Q: A phenylalanine on a strand of lipoate--protein ligase from Thermoprotei meets two helices of a 91-residue minibinder.

The ligase, possibly a single domain of it, is the target: MIEVIKFYKEPKGKYVEIIAKADESCTIKEFLVNGDFFMIPPEAIDQLEDTLKGLRIVNVDELMDRVSKLLANTRVIGLGKNKLIELIRDVLSDIKSKCREHLK

The starting binder is: QSREEIYEEMKEFVRFVYEDLRRGNSKSFSEFVEIIEELDLPPEVQKELRHYVRNLLRARRYRFYDEETIESVLDTMRELLEELQKEEEEQ

Folding the sequences together gives this model.
Amino acid sequence: MIEVIKFYKEPKGKYVEIIAKADESCTIKEFLVNGDFFMIPPEAIDQLEDTLKGLRIVNVDELMDRVSKLLANTRVIGLGKNKLIELIRDVLSDIKSKCREHLK
Amino acid sequence: QSREEIYEEMKEFVRFVYEDLRRGNSKSFSEFVEIIEELDLPPEVQKELRHYVRNLLRARRYRFYDEETIESVLDTMRELLEELQKEEEEQ
């Protein structure tokens, strides 16, 4: 089981913590987005996490297209939406890199 | 119920949550949900607080019990209330 934890904190105390787990086939088993920011509607956080769970990471850009579409009708309060998208991409890329190391 | 009254209720709840975490995290998520449901707050605010508590309880690396972090959350909640009221007016 591959695990990635991405922590980001602004100097003024705002934070994001993304916890992700994947198996050796690069299939996402868990994707949790935590932080002291809010979404409107708040169910968007659940939808984001549920959409990624069970997906195999073959092409990060393809997954990020889904993330961007999910967030298109969402407001993110306390954190820039583009920053959140960047952090998610970083996590997915990190997982992909680690699961590809096993294939060697 | 005014925005200020809502904000003060949210602030008291948030400080209550952090005090519980400081003392060893004695309450579960469902216990916090029951408390939120008893607060005199609009349903959309209760929903936001429920998600906030869940995310706080499942965080691994970030343990924030300091005043700067609490103040940052409270500032963001004030912004949240402003945005929720704007959406209500646009409906």
């Amino acid at each position: 089981m591959i695990e990635v934890i991405k922590f980001y904190k602004e100097p003024k105390g705002k934070y994001v913590e993304i916890i992700a787990k994947a198996d050796e086939s690069c299939t996402i088993k868990e994707f949790l987005v935590n932080g002291d920011f809010f979404m409107i509607p708040p169910e968007a956080i659940d939808q984001l996490e549920d959409t990624l769970k069970g997906l195999r990471i073959v092409n990060v850009d393809e997954l990020m297209d889904r993330v961007s579409k999910l967030l298109a009708n969402t407001r993110v309060i306390g954190l820039g939406k583009n920053k959140l998208i960047e952090l998610i991409r970083d996590v997915l890329s990190d997982i992909k890199s680690k699961c590809r190391e096993h294939l060697k | 119920q005014s925005r200020e009254e809502i904000y003060e209720e949210m602030k008291e709840f948030v400080r209550f949550v952090y005090e519980d975490l400081r003392r060893g995290n004695s309450k579960s998520f469902s216990e916090f949900v029951e408390i939120i449901e008893e607060l005199d707050l609009p349903p959309e605010v209760q929903k936001e607080l429920r998600h906030y508590v869940r995310n706080l309880l499942r965080a691994r690396r970030y343990r924030f019990y300091d005043e700067e972090t609490i103040e940052s959350v409270l500032d963001t909640m004030r912004e949240l209330l402003e945005e929720l009221q704007k959406e209500e007016e646009e409906q």

How do they fit together?

A: That residue is target Phe38, covered by binder helices 3 and 4. Helix 3 also pairs with acidic target residues, and the loop after it lies against the target's strands. All structures and outcomes here are expectations from a structure prediction model, not measurements, and real binding may differ.

Q: What comes of changing binder phenylalanine 64 to valine?

A: This loop residue has no lasting contact with the target, and computed binding stays about level. Valine finds no partner either, which probably explains it. The starting design remains the running best, the base for each new mutant.

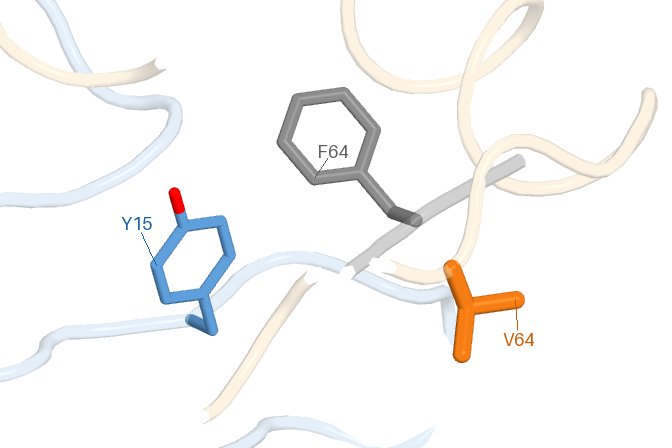
Phenylalanine 64 to valine near target Tyr15, with the old side chain gray, the new one orange and target residues blue. These views use one predicted model apiece and draw its polar contacts as dashes; the discussion ignores those that don't recur across predictions.

Q: And arginine 58 to tyrosine with tyrosine 62 to arginine?

A: Binder Arg58 rests on target Leu32 and Asn34, hydrogen-bonds to Asn34 and the Val33 backbone, and forms a salt bridge with Glu49. Binder Tyr62 lies against target Phe7 and Tyr15. The modelled interface deteriorates. The new tyrosine only grazes the target and the new arginine holds nothing steadily. Binder Arg54 takes over the links to target Val33 and Glu49, apparently without making up the loss.

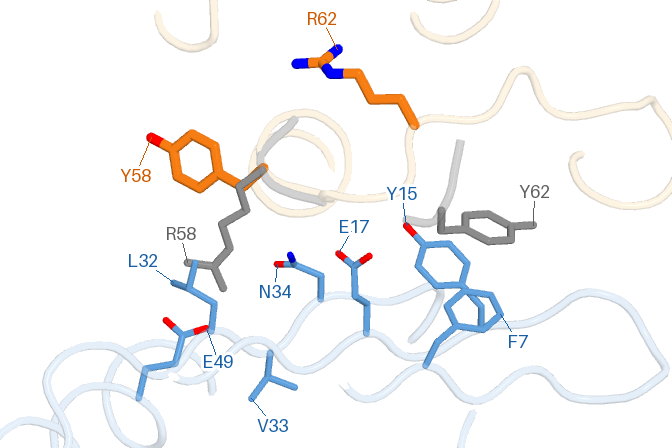
Arginine 58 to tyrosine and tyrosine 62 to arginine, with target Phe7, Tyr15, Asn34 and Glu49.

Q: What about histidine 51 to asparagine with threonine 76 to asparagine?

A: Binder His51 touches target Pro42 and hydrogen-bonds to Asp46; binder Thr76 bonds to target Lys14 and touches Phe38 and Ile77. The predicted effect is roughly neutral, so neither is kept. The asparagines bond to the target backbone at Pro42 and Asp36 respectively, perhaps offsetting the bonds lost.

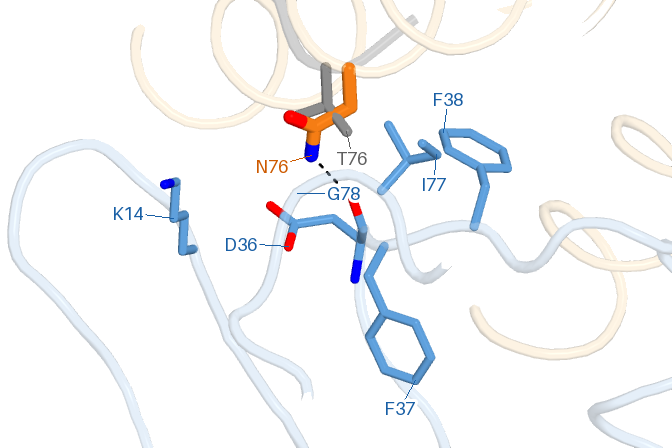
Threonine 76 to asparagine among target Lys14, Asp36, Phe38 and Ile77.

Q: How does arginine 58 to proline fare?

A: This again replaces the side chain spanning target Leu32, Val33, Asn34 and Glu49. Computed binding goes down sharply. Proline keeps none of those contacts, and binder Arg60 loses its bonds to target Glu3 and Glu17. Lacking a backbone amide hydrogen, proline may also distort helix 3 and shift the following loop.

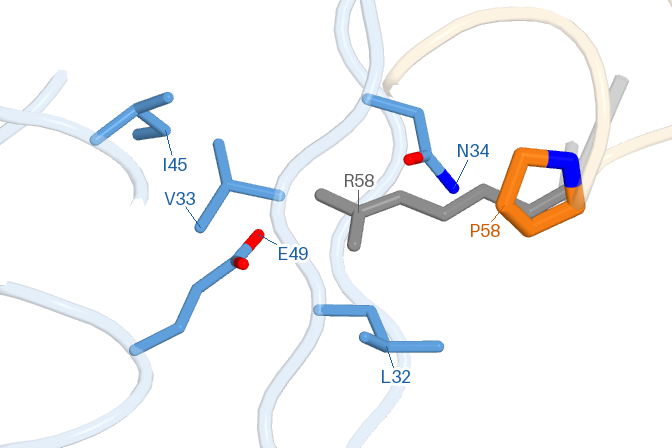
Arginine 58 to proline beside target Leu32, Val33, Asn34 and Glu49.

Q: And asparagine 55 to serine?

A: Binder Asn55, in helix 3, leans on target Asn34. The modelled interface improves, and this mutant becomes the running best. Serine keeps that contact and adds a hydrogen bond to the backbone of target Gly35, while binder His51 gains one to the backbone of target Pro42. A small hydroxyl side chain probably fits better this close to the strand.

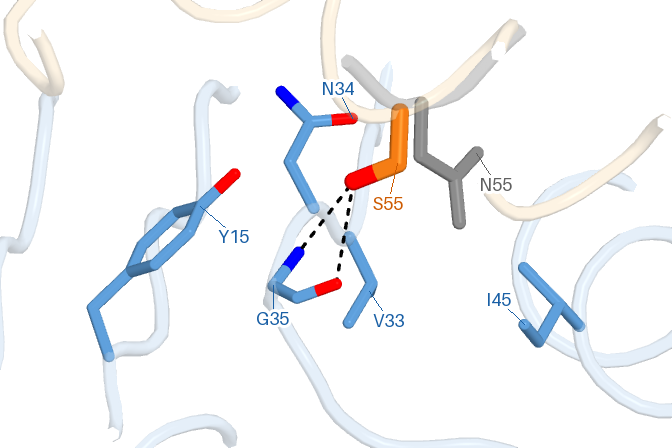
Asparagine 55 to serine beside target Asn34 and Gly35.

Q: What follows from valine 73 to isoleucine with leucine 80 to phenylalanine?

A: In helix 4, binder Val73 touches target Asp36, and binder Leu80 sits on target Phe38, Ile40 and Ile77. The predicted effect is negative. Isoleucine reaches target Phe38, but binder Tyr52 loses that ring, and the new phenylalanine misses target Ile77. The added bulk may crowd this hydrophobic patch.

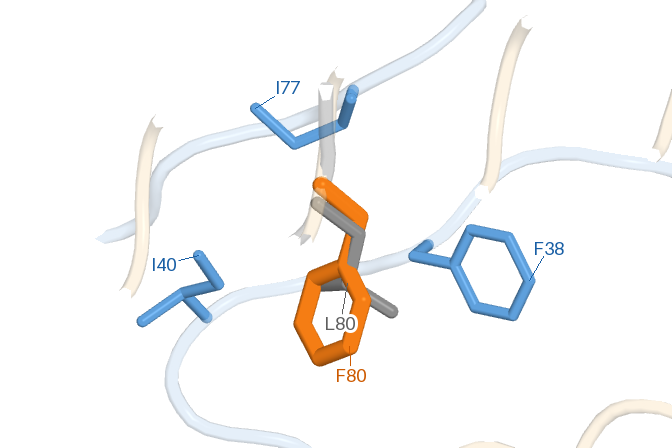
Leucine 80 to phenylalanine against target Phe38, Ile40 and Ile77.

Q: What about glutamate 48 to glutamine?

A: Binder Glu48, in helix 3, rests against target Pro42. Computed binding hardly moves, and glutamate stays. Glutamine adds contact with target Phe38 and a hydrogen bond to the Met39 backbone, so extra contacts need not bring a predicted gain.

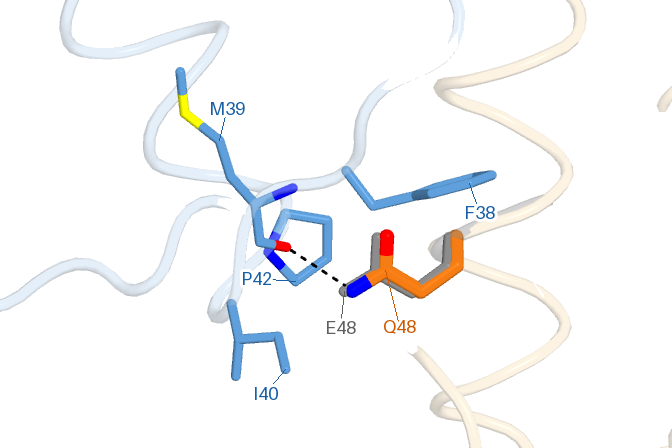
Glutamate 48 to glutamine near target Phe38, Met39 and Pro42.

Q: And glutamate 48 to serine with leucine 56 to alanine?

A: The glutamate touches target Pro42, while the leucine only brushes target Tyr15. The modelled interface is about as good as before, and neither is adopted. Serine touches target Phe38. Binder His51 loses its hold on target Pro42 and Asp46, but binder Glu44 and Lys47 settle against that proline, possibly compensating.

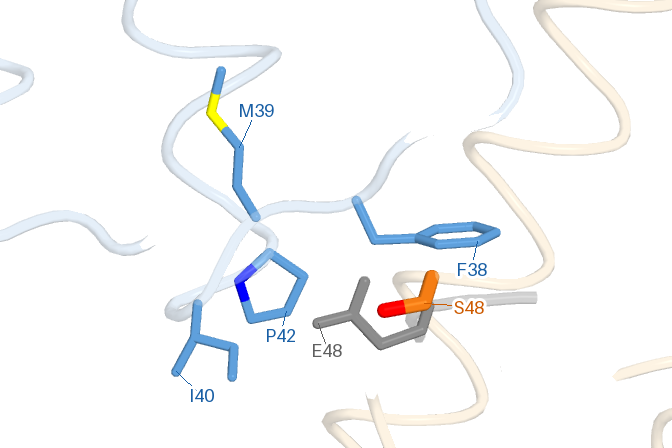
Glutamate 48 to serine near target Phe38 and Pro42.

Q: How about histidine 51 to asparagine with alanine 59 to methionine?

A: Binder His51 bonds to target Asp46 and the Pro42 backbone; binder Ala59, in the loop, scarcely reaches target Tyr15, Glu17 and Asn34. Computed binding goes up, and both replacements join the running best. Asparagine retains the backbone bond, and methionine lies against the residues alanine only skimmed. Filling that space is a plausible reason, though no mutant isolates it.

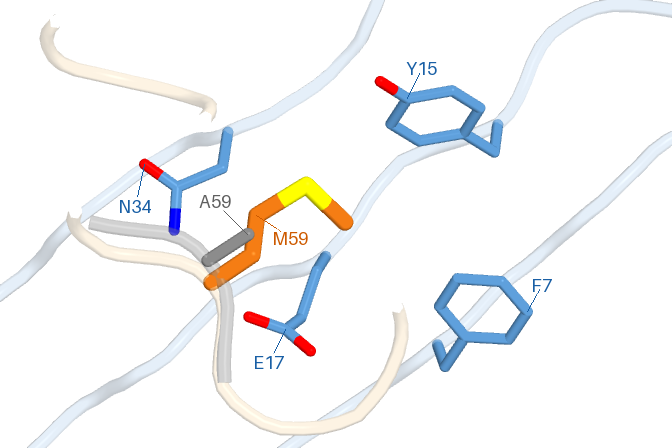
Alanine 59 to methionine among target Tyr15, Glu17 and Asn34.

Q: What does glutamate 48 to glutamine do alongside arginine 60 to lysine?

A: Binder Glu48 now touches target Phe38 and Pro42. Binder Arg60 forms a salt bridge with target Glu3, bonds through its backbone to Glu17, and rests on Ile19 near the like-charged Lys21. The predicted effect is negligible, leaving the running best unchanged. Lysine reproduces arginine's contacts, probably making it an even swap, and glutamine again bonds to target Met39.

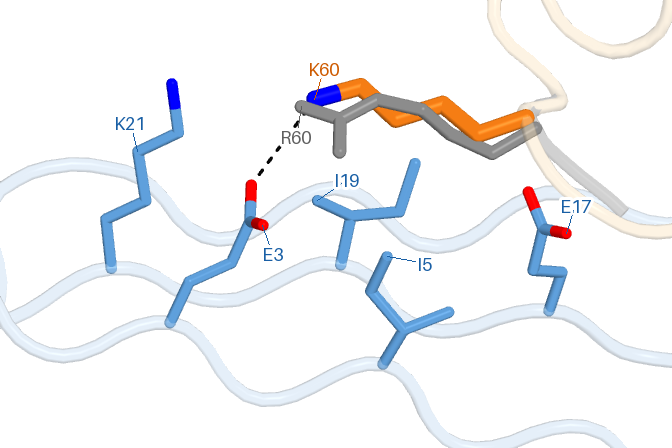
Arginine 60 to lysine with target Glu3, Glu17, Ile19 and Lys21.

Q: And arginine 60 to histidine with glutamate 79 to valine?

A: The arginine holds target Glu3, Glu17 and Ile19; the glutamate, in helix 4, touches target Ile77. Computed binding goes down steeply. The binder cannot be placed reliably, so there are no new contacts to interpret. Losing the positive charge beside target Glu3 may matter, but either replacement could be responsible.

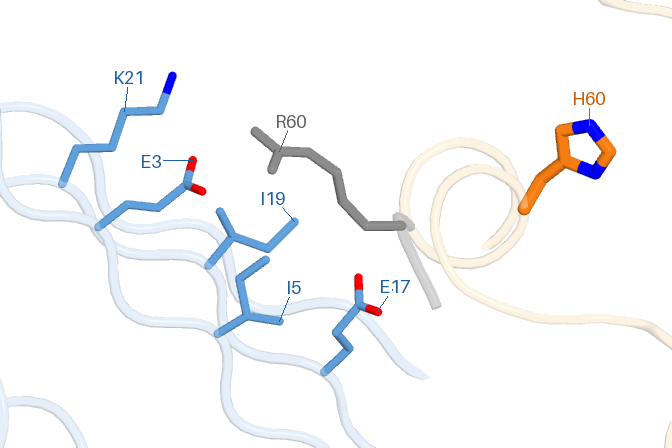
Arginine 60 to histidine, laid onto the earlier design's pose, near target Glu3, Glu17 and Ile19.

Q: What about glutamate 48 to glutamine alone, on this running best?

A: The glutamate still lies against target Phe38 and Pro42. Computed binding is essentially unchanged, and the mutant is set aside. The bond to target Met39 returns and binder Arg61 and Tyr62 gain links to target Glu17, while binder Arg58 loses target Leu32 and Val33. These shifts may cancel.

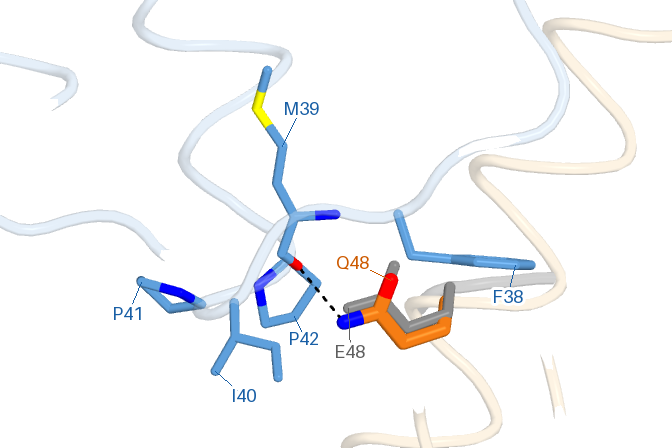
Glutamate 48 to glutamine beside target Phe38, Met39 and Pro42.

Q: What happens with asparagine 25 to arginine and arginine 60 to lysine?

A: Binder Asn25, in a loop, has no regular target partner; binder Arg60 engages target Glu3, Glu17 and Ile19 near Lys21. The predicted effect is positive, and both are carried forward. The new arginine has no partner either. Lysine keeps the favorable contacts without the nearby like charge, and binder Tyr52 gains a hydrogen bond to target Asp36. Reduced repulsion might help, but this lysine brings no gain in its earlier pairing, so the contacts leave the cause unclear.

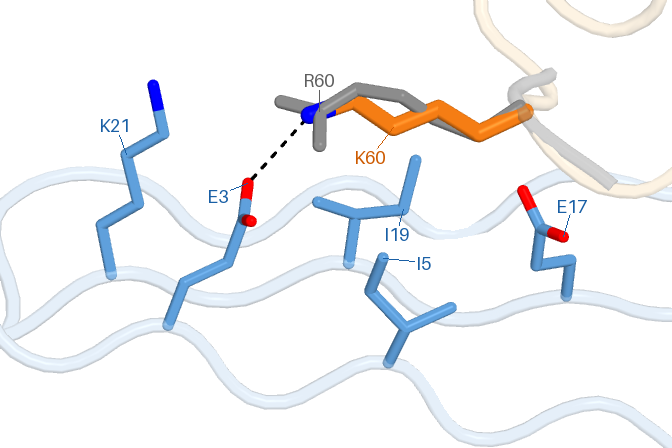
Arginine 60 to lysine among target Glu3, Glu17, Ile19 and Lys21.

Q: And glutamate 48 to glycine with valine 73 to phenylalanine?

A: The glutamate touches target Phe38 and Pro42, the valine target Lys14 and Asp36. The modelled interface deteriorates greatly. Glycine hardly reaches target Phe38, phenylalanine keeps only Asp36, and binder Tyr52 loses its bond to target Asp36 and its contact with Phe38. Glycine may loosen helix 3, or the large ring may displace its neighbors.

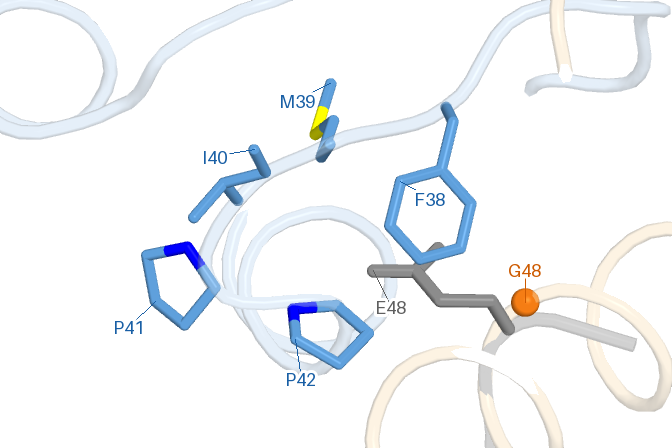
Glutamate 48 to glycine near target Phe38 and Pro42.

Q: How does leucine 56 to asparagine turn out?

A: Binder Leu56 now just grazes target Asp36. Computed binding goes down. Asparagine hydrogen-bonds to target Tyr15, but the backbone of binder Phe64 loses its own bond to that tyrosine, and binder Tyr52 lets go of target Asp36. Since alanine is tolerated here in an earlier pair, a competing polar group seems likelier to be the trouble than lost bulk.

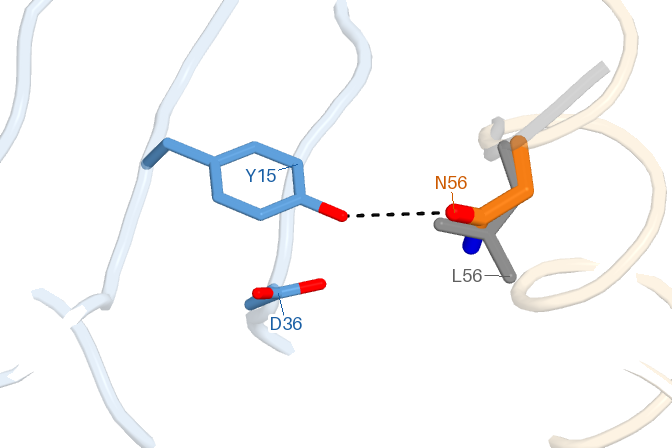
Leucine 56 to asparagine with target Tyr15 and Asp36.

Q: What about glutamate 68 to arginine with glutamate 83 to aspartate?

A: In helix 4, binder Glu68 skims target Lys12, while binder Glu83 pairs with target Arg75 and touches Ile77. This mutant has a negative predicted effect. Arginine finds no stable partner, though aspartate keeps the salt bridge. The binder's loop loses contacts with target Tyr15 and Glu17, which may account for the decline.

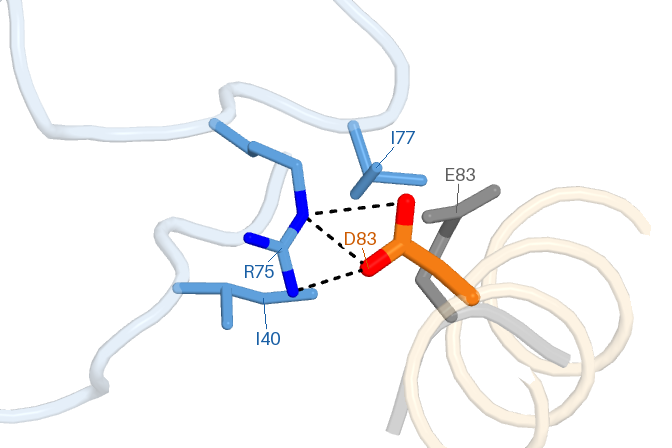
Glutamate 83 to aspartate near target Ile40, Arg75 and Ile77.

Q: And lysine 47 to valine with glutamate 83 to tryptophan?

A: Both form salt bridges, the lysine with target Glu43 and the glutamate with target Arg75. The modelled interface deteriorates. Valine touches target Pro42 and tryptophan lies on Arg75 and Ile77, but both bridges are gone. Nonpolar contact seems a poor substitute for at least one of them.

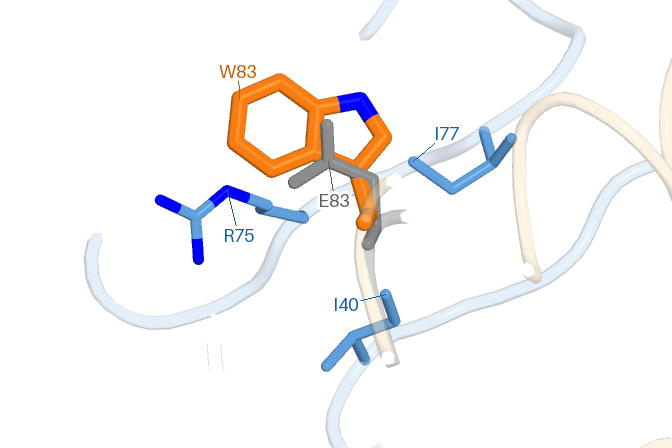
Glutamate 83 to tryptophan near target Ile40, Arg75 and Ile77.

Q: What comes of lysine 60 to arginine with threonine 76 to leucine?

A: The lysine holds target Glu3, Glu17 and Ile19; the threonine bonds to target Lys14 and touches Phe38, Ile77 and Gly78. Computed binding holds about steady, so the running best stands. Arginine keeps the salt bridge and adds target Ile5, though it nears Lys21 again. Leucine trades the hydrogen bond for nonpolar contact, possibly an even exchange.

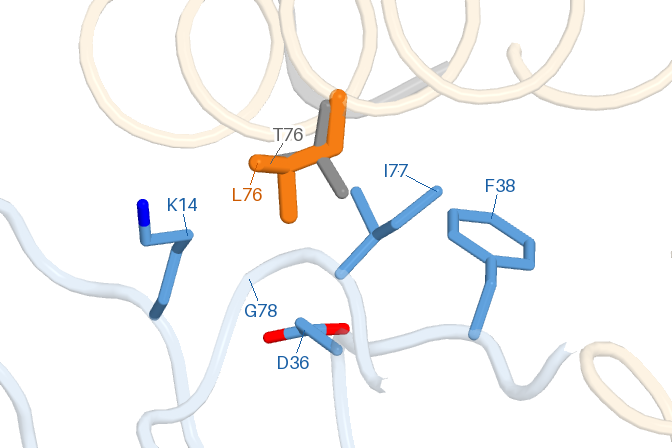
Threonine 76 to leucine among target Lys14, Phe38, Ile77 and Gly78.

Q: And lysine 60 to leucine with leucine 80 to valine?

A: Binder Lys60 pairs with target Glu3, and binder Leu80 covers target Phe38, Ile40 and Ile77. The predicted effect is strongly negative, and no trustworthy arrangement of the complex emerges. The missing charge, a side chain too short for the hydrophobic patch, or both could be the cause.

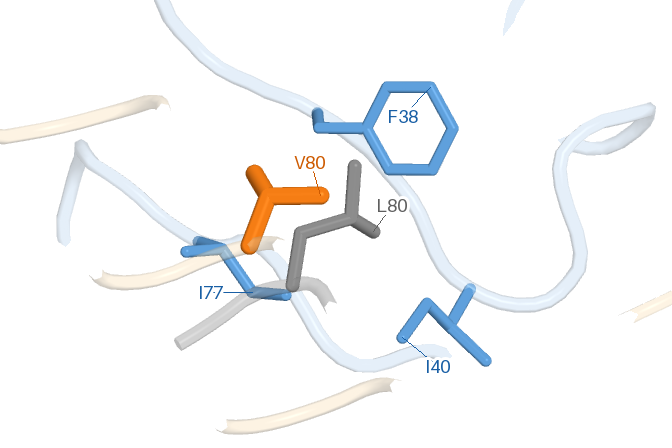
Leucine 80 to valine with target Phe38, Ile40 and Ile77.

Q: Which design is best overall?

A: It carries asparagine 25 to arginine, histidine 51 to asparagine, asparagine 55 to serine, alanine 59 to methionine and arginine 60 to lysine. Its computed binding is far above that of the start, and its interface is predicted with confidence.

Its sequence is: QSREEIYEEMKEFVRFVYEDLRRGRSKSFSEFVEIIEELDLPPEVQKELRNYVRSLLRMKRYRFYDEETIESVLDTMRELLEELQKEEEEQ

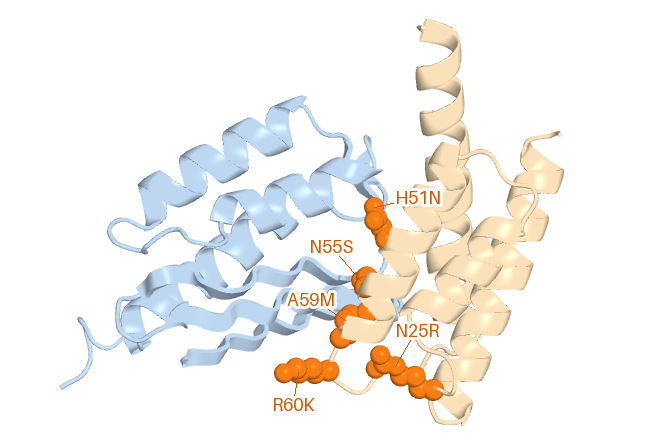
The whole final complex, with the target pale blue, the binder pale orange and side chains that differ from the start as orange spheres.

Q: What does this target want from a binder?

A: In helix 3, the predictions favor arginine at 58, reaching target Val33, Asn34 and Glu49, and a small serine at 55 for the backbone of target Gly35. In the loop, they favor lysine or arginine at 60 opposite target Glu3, and probably methionine at 59. Around target Phe38 they favor keeping binder Tyr52 and medium-sized hydrophobic residues, Val73 and Leu80, with binder Lys47 and Glu83 matching the charges of target Glu43 and Arg75. Binder positions 48, 51, 64 and 76 allow some variation.

The predictions disfavor proline at 58 and asparagine at 56. With less certainty, since these replacements come in pairs, they also disfavor aromatic rings at 58, 73 or 80, glycine at 48, valine at 80, and removing the charge at 47, 60 or 83.